# A minibinder on the biotin carboxyl carrier protein, one replacement at a time

The surface at stake here is mixed: an oily helix face, the edge of a strand beside it, and a loop that carries a methionine and a lysine. It belongs to the biotin carboxyl carrier protein of acetyl-CoA carboxylase, from the Bacteroidota/Chlorobiota group, a protein that carries biotin on a lysine. The binder is a 63-residue minibinder, and it covers this surface with two helices and a short strand.

Nothing below was measured in a laboratory: the structures and the effects on binding alike are a model's predictions.

Target sequence: MDTKDIQNLIDFIAQSGLDEVSIETNELKLNVKRYGQTPVSSAQPLAQPVLQQPAPAAPQAVSTPAPTPAPKAEANNYLTIKSPMIGTFYRSAGPDSPSFVEIGDEVKPGKTVCIIEAMKLFNEIESEVAGRIVKVLVENATPVEYDQPLFLVEPI

Starting binder sequence: GREEREALAEYNRDMAIADRIPDEEKRLKARARLTANRIQFIFVAKGYPRPPVTYRPPPLPPQ

Modelled complex:
Amino acid sequence: MDTKDIQNLIDFIAQSGLDEVSIETNELKLNVKRYGQTPVSSAQPLAQPVLQQPAPAAPQAVSTPAPTPAPKAEANNYLTIKSPMIGTFYRSAGPDSPSFVEIGDEVKPGKTVCIIEAMKLFNEIESEVAGRIVKVLVENATPVEYDQPLFLVEPI
Amino acid sequence: GREEREALAEYNRDMAIADRIPDEEKRLKARARLTANRIQFIFVAKGYPRPPVTYRPPPLPPQ
């Protein structure tokens, strides 16, 4: 890669807000770390002790999550497989390929269930859960968001 | 080329979608994944193999 390409890449990485990026190839070894870590400049000297203002009323029983309508109906709890990234959802490796999974199929952690395509790159998505696919929540070739449910899984 | 311009436009669009995520931890992770994917595309678009990219999202701010 020439110098201009490397500069553009570094500028992009710096804008990204990532804490650290490491790229190593046969021809290029690049490690970019963000400045702003201050363990050595440590602590603003005489760091003002943060007087956490304890809110004495804070320990109210927060009732909003306490009324758990999640009485353990374990047989009724479906799991979901959610998208780990934004992109376009595909059920198969290509238009002429069979789907990775169909309704009724058993899946285990690590089984590829779909592809999320982003920026011309295909990302195979593996199940995090074990069970049987009961519903596919997203149509083929449909944009999805981060953490969007893709499949409903009944634990077996 | 055209593919590079389209990929950049897609990256910017998807980052804007990620920025709408209200949960900060999820937002930072979504942005980090898109960025790593973009880095890999930059190499592939120049004819290199898809490189391994190791990255760390920014830490969550204290409460």

On the target, Leu9, Phe12 and Ile13 form the oily helix face, and residues 19 to 25 form the strand. Met119 and Lys120 sit in the loop, with Glu117 and Ala118 before them and Leu121 after. Tyr146 lies to one side. In the starting binder, helix 1 brings Glu6 to Lys120 as a salt bridge. Helix 2 lays Ile39 and Phe43 over the oily patch, and strand 1 pairs its backbone with the target's strand. Each variant below is compared with the template, meaning the best design so far.

1. The K26A/N37V/P52K/P57I variant is predicted to gain affinity for the target, and it becomes the template. On helix 2, Lys26 gives up a salt bridge with Asp147, though Ala26 still touches Tyr146. Asn37 hydrogen-bonds to the backbone of Ala118 and to Asn123; Val37 drops both bonds and lies against Ala118, Met119 and Leu121. On strand 1, the backbone of Lys52 now bonds to that of Glu24, perhaps because proline, lacking a backbone N–H, suits strand pairing poorly. Residue 57, in the loop after the strand, has only marginal contact either way. The four changes share the credit.

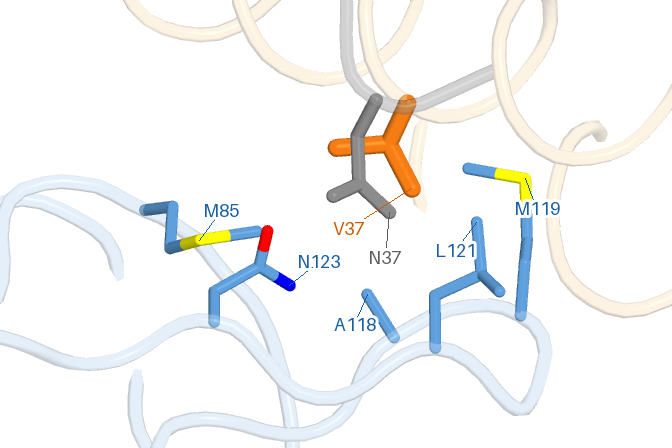
Close-up of N37V, with the old side chain in gray, the new one in orange, and the target's Met85, Ala118, Met119, Leu121 and Asn123 in blue. Dashes in these pictures mark polar contacts in a single prediction; the text goes by what most predictions agree on, which may be fewer bonds.

2. The Y55F variant, set against the template, is predicted to be an equivalent binder of the target, so the template stays. Tyr55 sits on strand 1 and touches the target's Leu18 and Val21. Phe55 keeps its place against Leu18 but loses Val21. The two side chains differ only by a hydroxyl, which makes no listed hydrogen bond to the target, so it probably contributes little here.

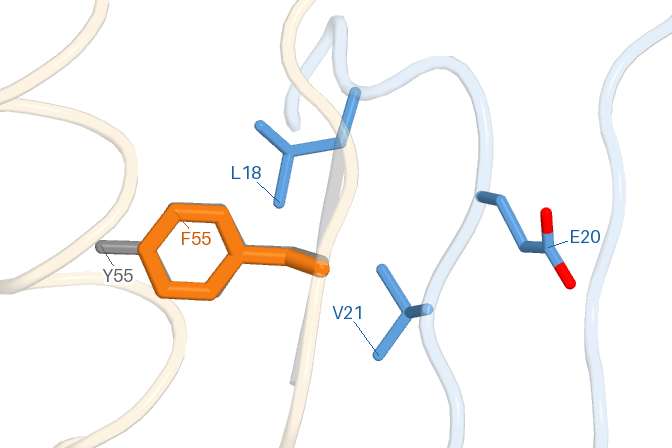
Close-up of Y55F beside the target's Leu18, Glu20 and Val21.

3. The V37L variant's affinity probably sinks below the template's, in the model's estimate, and the template stays. Val37, on helix 2, touches Ala118, Met119 and Leu121. Leu37 keeps Met119, picks up Met85, and loses the other two. Nearby, Ala26 and Lys29 let go of Tyr146, and Arg38 lets go of Met119. Leucine is as oily as valine but larger, so the likely problem is size.

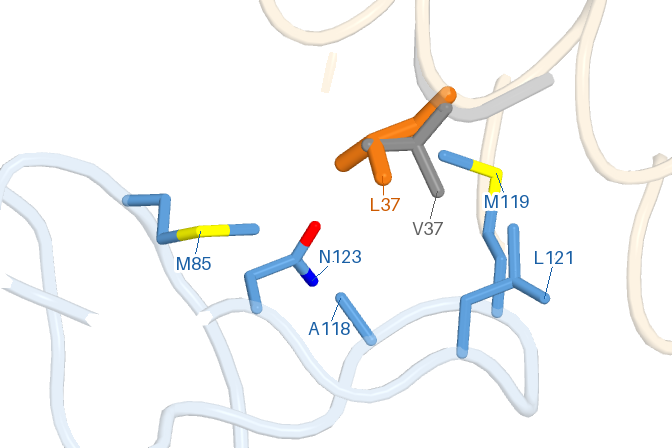
Close-up of V37L with the target's Met85, Ala118, Met119, Leu121 and Asn123.

4. The V37A/I39V variant is predicted to lose affinity for the target, leaving the template in place. Both residues are on helix 2, and both become smaller. Ala37 keeps only marginal contact with the loop around Met119. Val39 still reaches Leu9, Phe12 and Ile23 but no longer Ile13. The likely cost is lost oily contact, though the pair cannot say which position matters more.

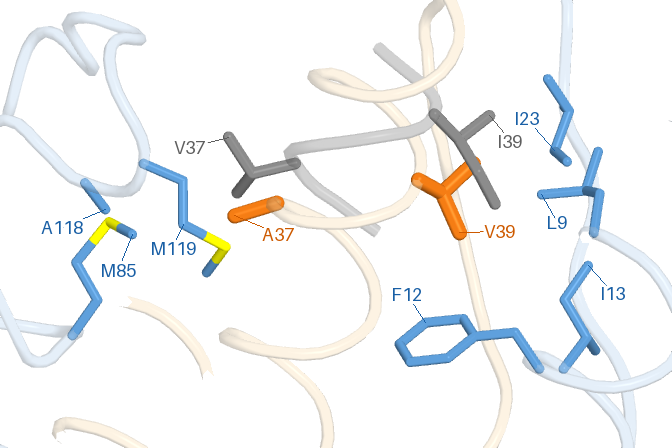
Close-up of V37A and I39V with the target's Leu9, Phe12, Ile13, Ile23, Met85, Ala118 and Met119.

5. The V37N/R38Y variant, set against the template, is predicted to be an equivalent binder of the target, and the template is unchanged. Asn37 brings back the hydrogen bonds to the backbone of Ala118 and to Asn123, and touches Met85, but gives up valine's contacts with Ala118, Met119 and Leu121. Next to it on helix 2, Tyr38 rests against Phe12 and Met119, just as Arg38 did. The contacts show a trade at position 37, but they don't settle why the pair comes out even.

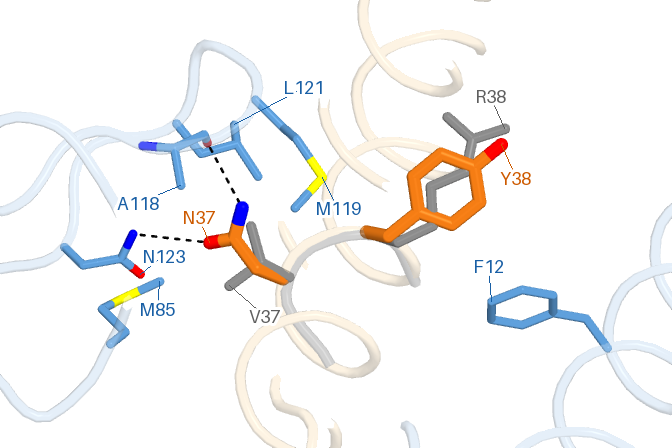
Close-up of V37N and R38Y with the target's Phe12, Met85, Ala118, Met119, Leu121 and Asn123.

6. The A7V/T35I variant's affinity probably rises above the template's, according to the model, and this design becomes the new template. Ala7, on helix 1, has little contact with the target; Val7 lies against Met119 and Lys120. Thr35, on helix 2, touches Phe12, and Ile35 adds Ser16. Both new side chains are larger and oilier, which plausibly suits these neighbors. The two arrive together, so neither can claim the gain alone.

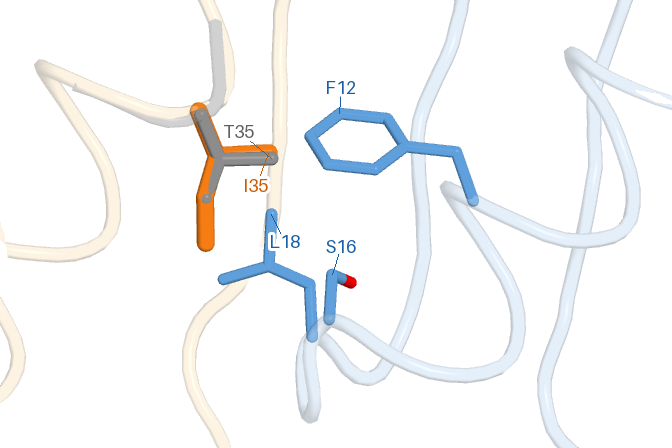
Close-up of T35I with the target's Phe12, Ser16 and Leu18.

7. The E10Q/A26L/Q40M/R56K variant is predicted to lose a great deal of affinity for the target, and the template stays. On helix 1, Glu10 hydrogen-bonds to the backbone of Met119 despite sitting near the like-charged Glu117. Gln10 keeps that bond but loses its other contact with Met119. On helix 2, Leu26 still meets Tyr146, and Met40 is as marginal as Gln40. On strand 1, Lys56 keeps its backbone bonds to Asp19 and Glu20 and its salt bridge with Glu20. Elsewhere Ile21 loses Tyr146 and Arg50 loses Leu121. These modest shifts don't explain so large a drop, or say which change causes it.

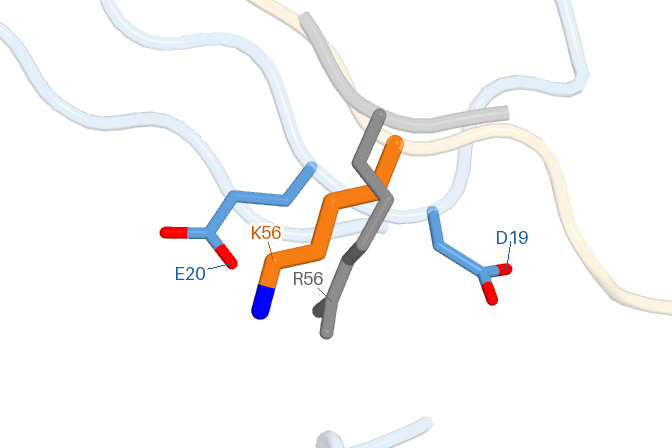
Close-up of R56K with the target's Asp19 and Glu20.

8. The E10Q/R50Y variant, set against the template, is predicted to be a far weaker binder of the target, so the template holds. Gln10 keeps both the hydrogen bond to Met119's backbone and the contact with its side chain. The larger change is at Arg50, in the loop after helix 2, which hydrogen-bonds to the backbone of Phe122 and to Asn123. Tyr50 makes neither bond and keeps only Leu121. Losing those bonds may account for much of the drop, but E10Q is not tested alone.

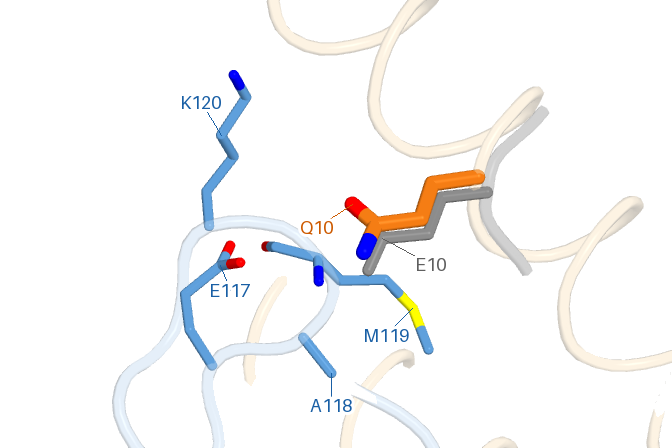
Close-up of E10Q with the target's Glu117, Ala118, Met119 and Lys120.

9. The R38Y variant's affinity probably sinks below the template's, by the model's reckoning, and the template stays. Here the helix 2 replacement stands alone. Tyr38 touches Phe12 and Met119, exactly as Arg38 does, while Lys29 loses Tyr146 and Leu34 loses Met119. The missing positive charge may matter, since Glu117 is in this region, but Arg38 shows no salt bridge, so that is tentative. The same replacement came out even beside Asn37, in an earlier template.

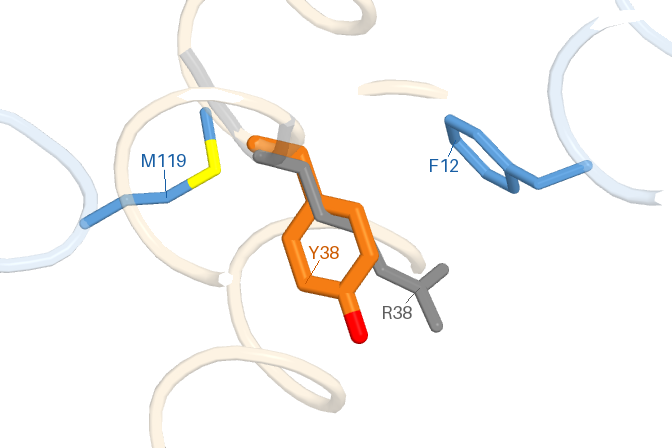
Close-up of R38Y with the target's Phe12 and Met119.

10. The Y48V/R56L variant is predicted to keep the affinity of the template, which therefore stays. Tyr48, in the loop after helix 2, hydrogen-bonds to the backbone of Met1; Val48 loses that and touches Thr25 instead. On strand 1, Leu56 gives up arginine's salt bridge with Glu20 but keeps the backbone bonds to Asp19 and Glu20. Those backbone bonds, which don't depend on the side chain, may be what position 56 mainly offers.

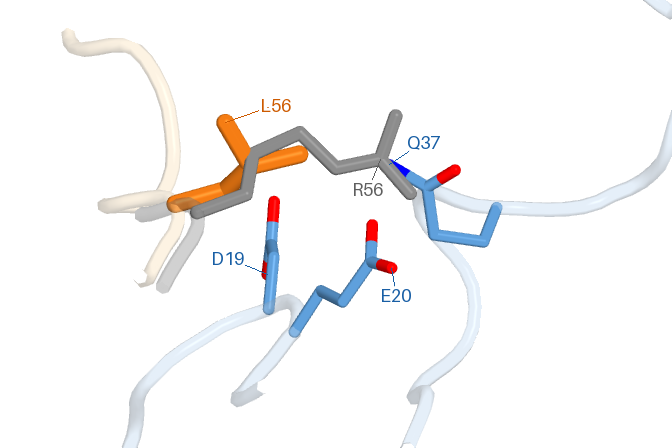
Close-up of R56L with the target's Asp19, Glu20 and Gln37.

11. The A32G/R38M variant, set against the template, is predicted to be a weaker binder of the target, and the template is kept. Both positions are on helix 2. Residue 32 is only marginally near Leu18 before and after, and Met38 holds the same Phe12 and Met119 contacts as Arg38. Farther along, Ala26 and Lys29 lose Tyr146. Glycine tends to loosen helices, which could contribute, but the loss of Arg38 is just as open a suspect.

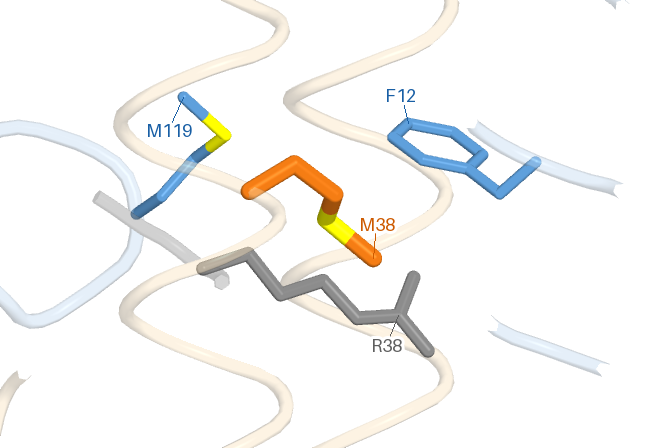
Close-up of R38M with the target's Phe12 and Met119.

12. The K29R variant's affinity probably rises above the template's, the model suggests, and it becomes the template. This single replacement on helix 2 keeps the positive charge and the contact with Tyr146. Around it, Ile35 gains Leu18 while Pro58 loses Gly17 and Leu18. The contact list hardly explains the gain; one plausible reason is that arginine's flat charged group suits an aromatic ring better than lysine's amine.

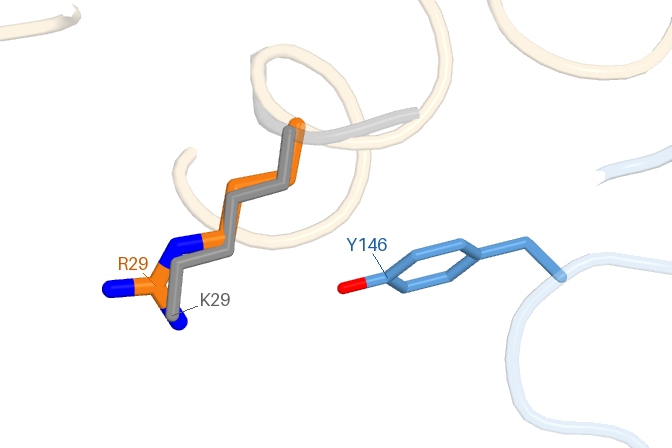
Close-up of K29R with the target's Tyr146.

13. The V37N variant is predicted to lose affinity for the target, and the template stays. With no partner change, Asn37 hydrogen-bonds to the backbone of Ala118 and to Asn123 and still touches Met119. It gives up valine's contacts with Ala118 and Leu121. In this setting, oily contact seems to be worth more than the two polar bonds.

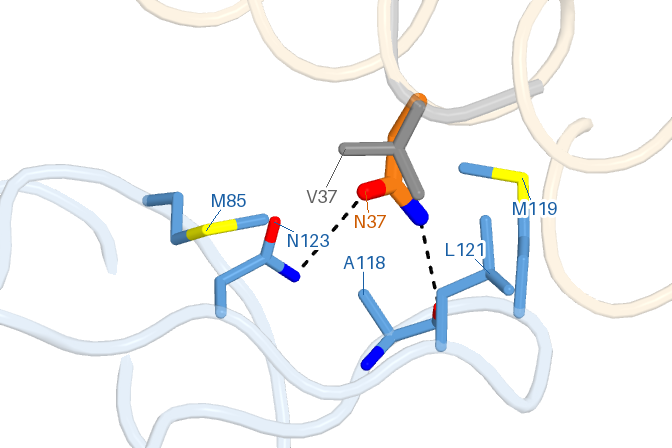
Close-up of V37N with the target's Met85, Ala118, Met119, Leu121 and Asn123.

14. The R38Y variant, set against the template, is predicted to be a far weaker binder of the target, so the template remains. This is the earlier single replacement, now made beside Arg29. Tyr38 again matches Arg38's contacts with Phe12 and Met119, yet both Ala26 and Arg29 lose Tyr146. The lost positive charge is again a possible reason, but the direct contacts don't show one.

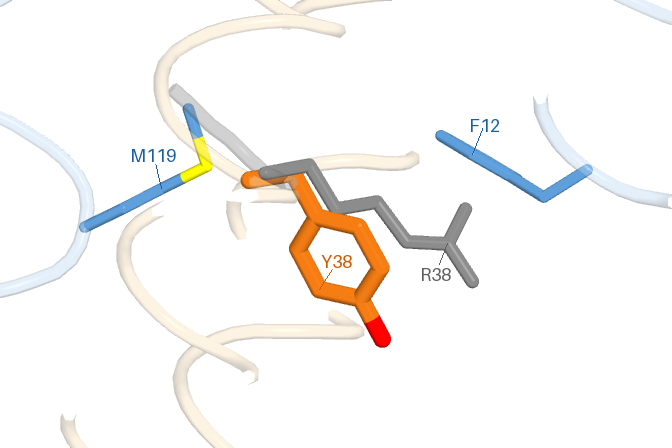
Close-up of R38Y in the newer template, with the target's Phe12 and Met119.

15. The R33Q/R38F/R56K/L60P variant's affinity probably sinks below the template's, as modelled, and the template stays. On helix 2, Gln33 still touches Met85, and Phe38 still touches Phe12 and Met119. On strand 1, Lys56 keeps its backbone bonds and its salt bridge with Glu20 but loses contact with Asp19. Residue 60, near the tail, has no steady contact in either form. Two positive charges disappear from helix 2, which may hurt, but the four changes can't be separated.

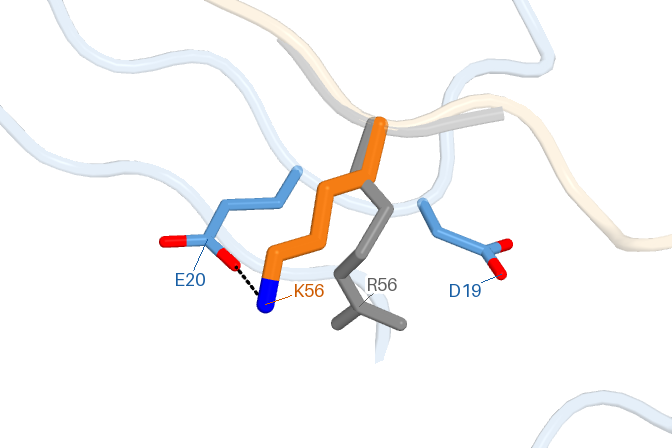
Close-up of R56K, the old binder laid onto the new pose, with the target's Asp19 and Glu20.

16. The E3Y/A30P/I39V/K46R variant is predicted to lose much of its affinity for the target, and the template stands. Tyr3, on helix 1, finds no steady contact. The rest are on helix 2: Pro30 still touches Tyr146, Val39 loses Ile13, and Arg46 preserves lysine's salt bridge with Asp5. Proline inside a helix usually disturbs it, so A30P is a reasonable suspect, though not an isolated one.

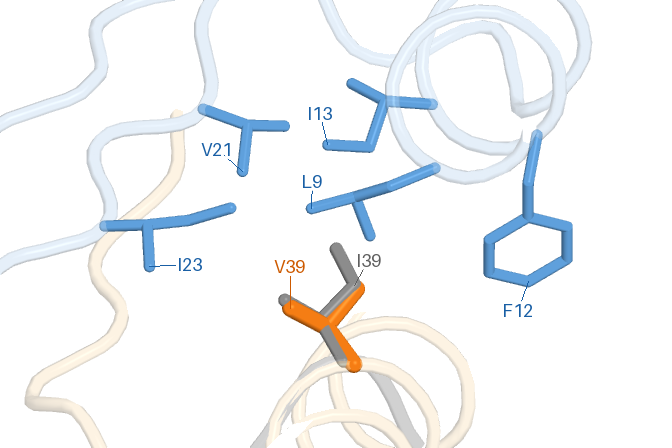
Close-up of I39V with the target's Leu9, Phe12, Ile13, Val21 and Ile23.

17. The A26M/I35M/T54N/R56E variant, set against the template, is predicted to be a weaker binder of the target, and the template is unchanged. On helix 2, Met26 adds Asp147 to its contact with Tyr146, and Met35 keeps Phe12, Ser16 and Leu18. On strand 1, Asn54 retains the backbone bond to Ser22. Glu56 keeps its backbone bonds too, but swaps a salt bridge with Glu20 for like charge, a likely though unisolated cost.

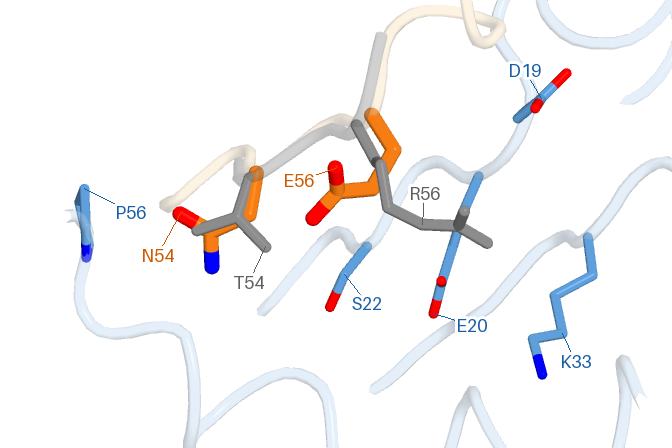
Close-up of T54N and R56E with the target's Asp19, Glu20, Ser22, Lys33 and Pro56.

The overall best is the K29R design, which also carries K26A, N37V, P52K, P57I, A7V and T35I. It is predicted to bind far better than the starting binder.

Final binder sequence: GREEREVLAEYNRDMAIADRIPDEEARLRARARLIAVRIQFIFVAKGYPRPKVTYRIPPLPPQ

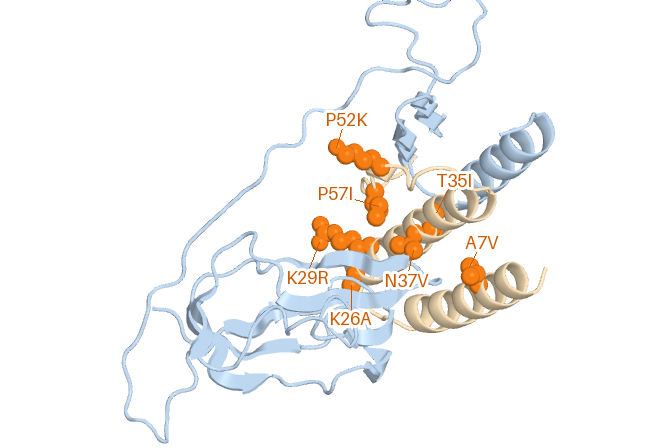
The whole final complex, target in pale blue and binder in pale orange, with the side chains that differ from the start shown as orange spheres.

What does this target want from a binder? The predictions favor a snug, oily helix 2. Position 37 does best with valine: leucine and asparagine each fare worse alone, and alanine does so alongside I39V, although asparagine paired with Tyr38 once came out even. Isoleucine suits position 39, where valine appears only in weaker combinations. Isoleucine at 35 and valine at 7 arrive together in a gain, and so are favored as a pair.

Charge matters at chosen places. Arginine at 29, against Tyr146, is supported by a single replacement. Arginine at 38 is best kept: tyrosine alone is worse in two templates, and methionine and phenylalanine appear only in weaker combinations, though the contacts don't reveal why. Arg50, with its hydrogen bonds to Phe122's backbone and Asn123, also looks worth keeping, as does Glu10, but neither was tested alone.

On strand 1, the backbone pairing with Asp19, Glu20, Ser22 and Glu24 is the steady feature. Side chains there seem more forgiving: Phe55 is level with Tyr55, and Leu56 is tolerated alongside Val48. An acidic residue at 56, facing Glu20, is better avoided, as are proline or glycine within helix 2, with the caution that each was seen only in company.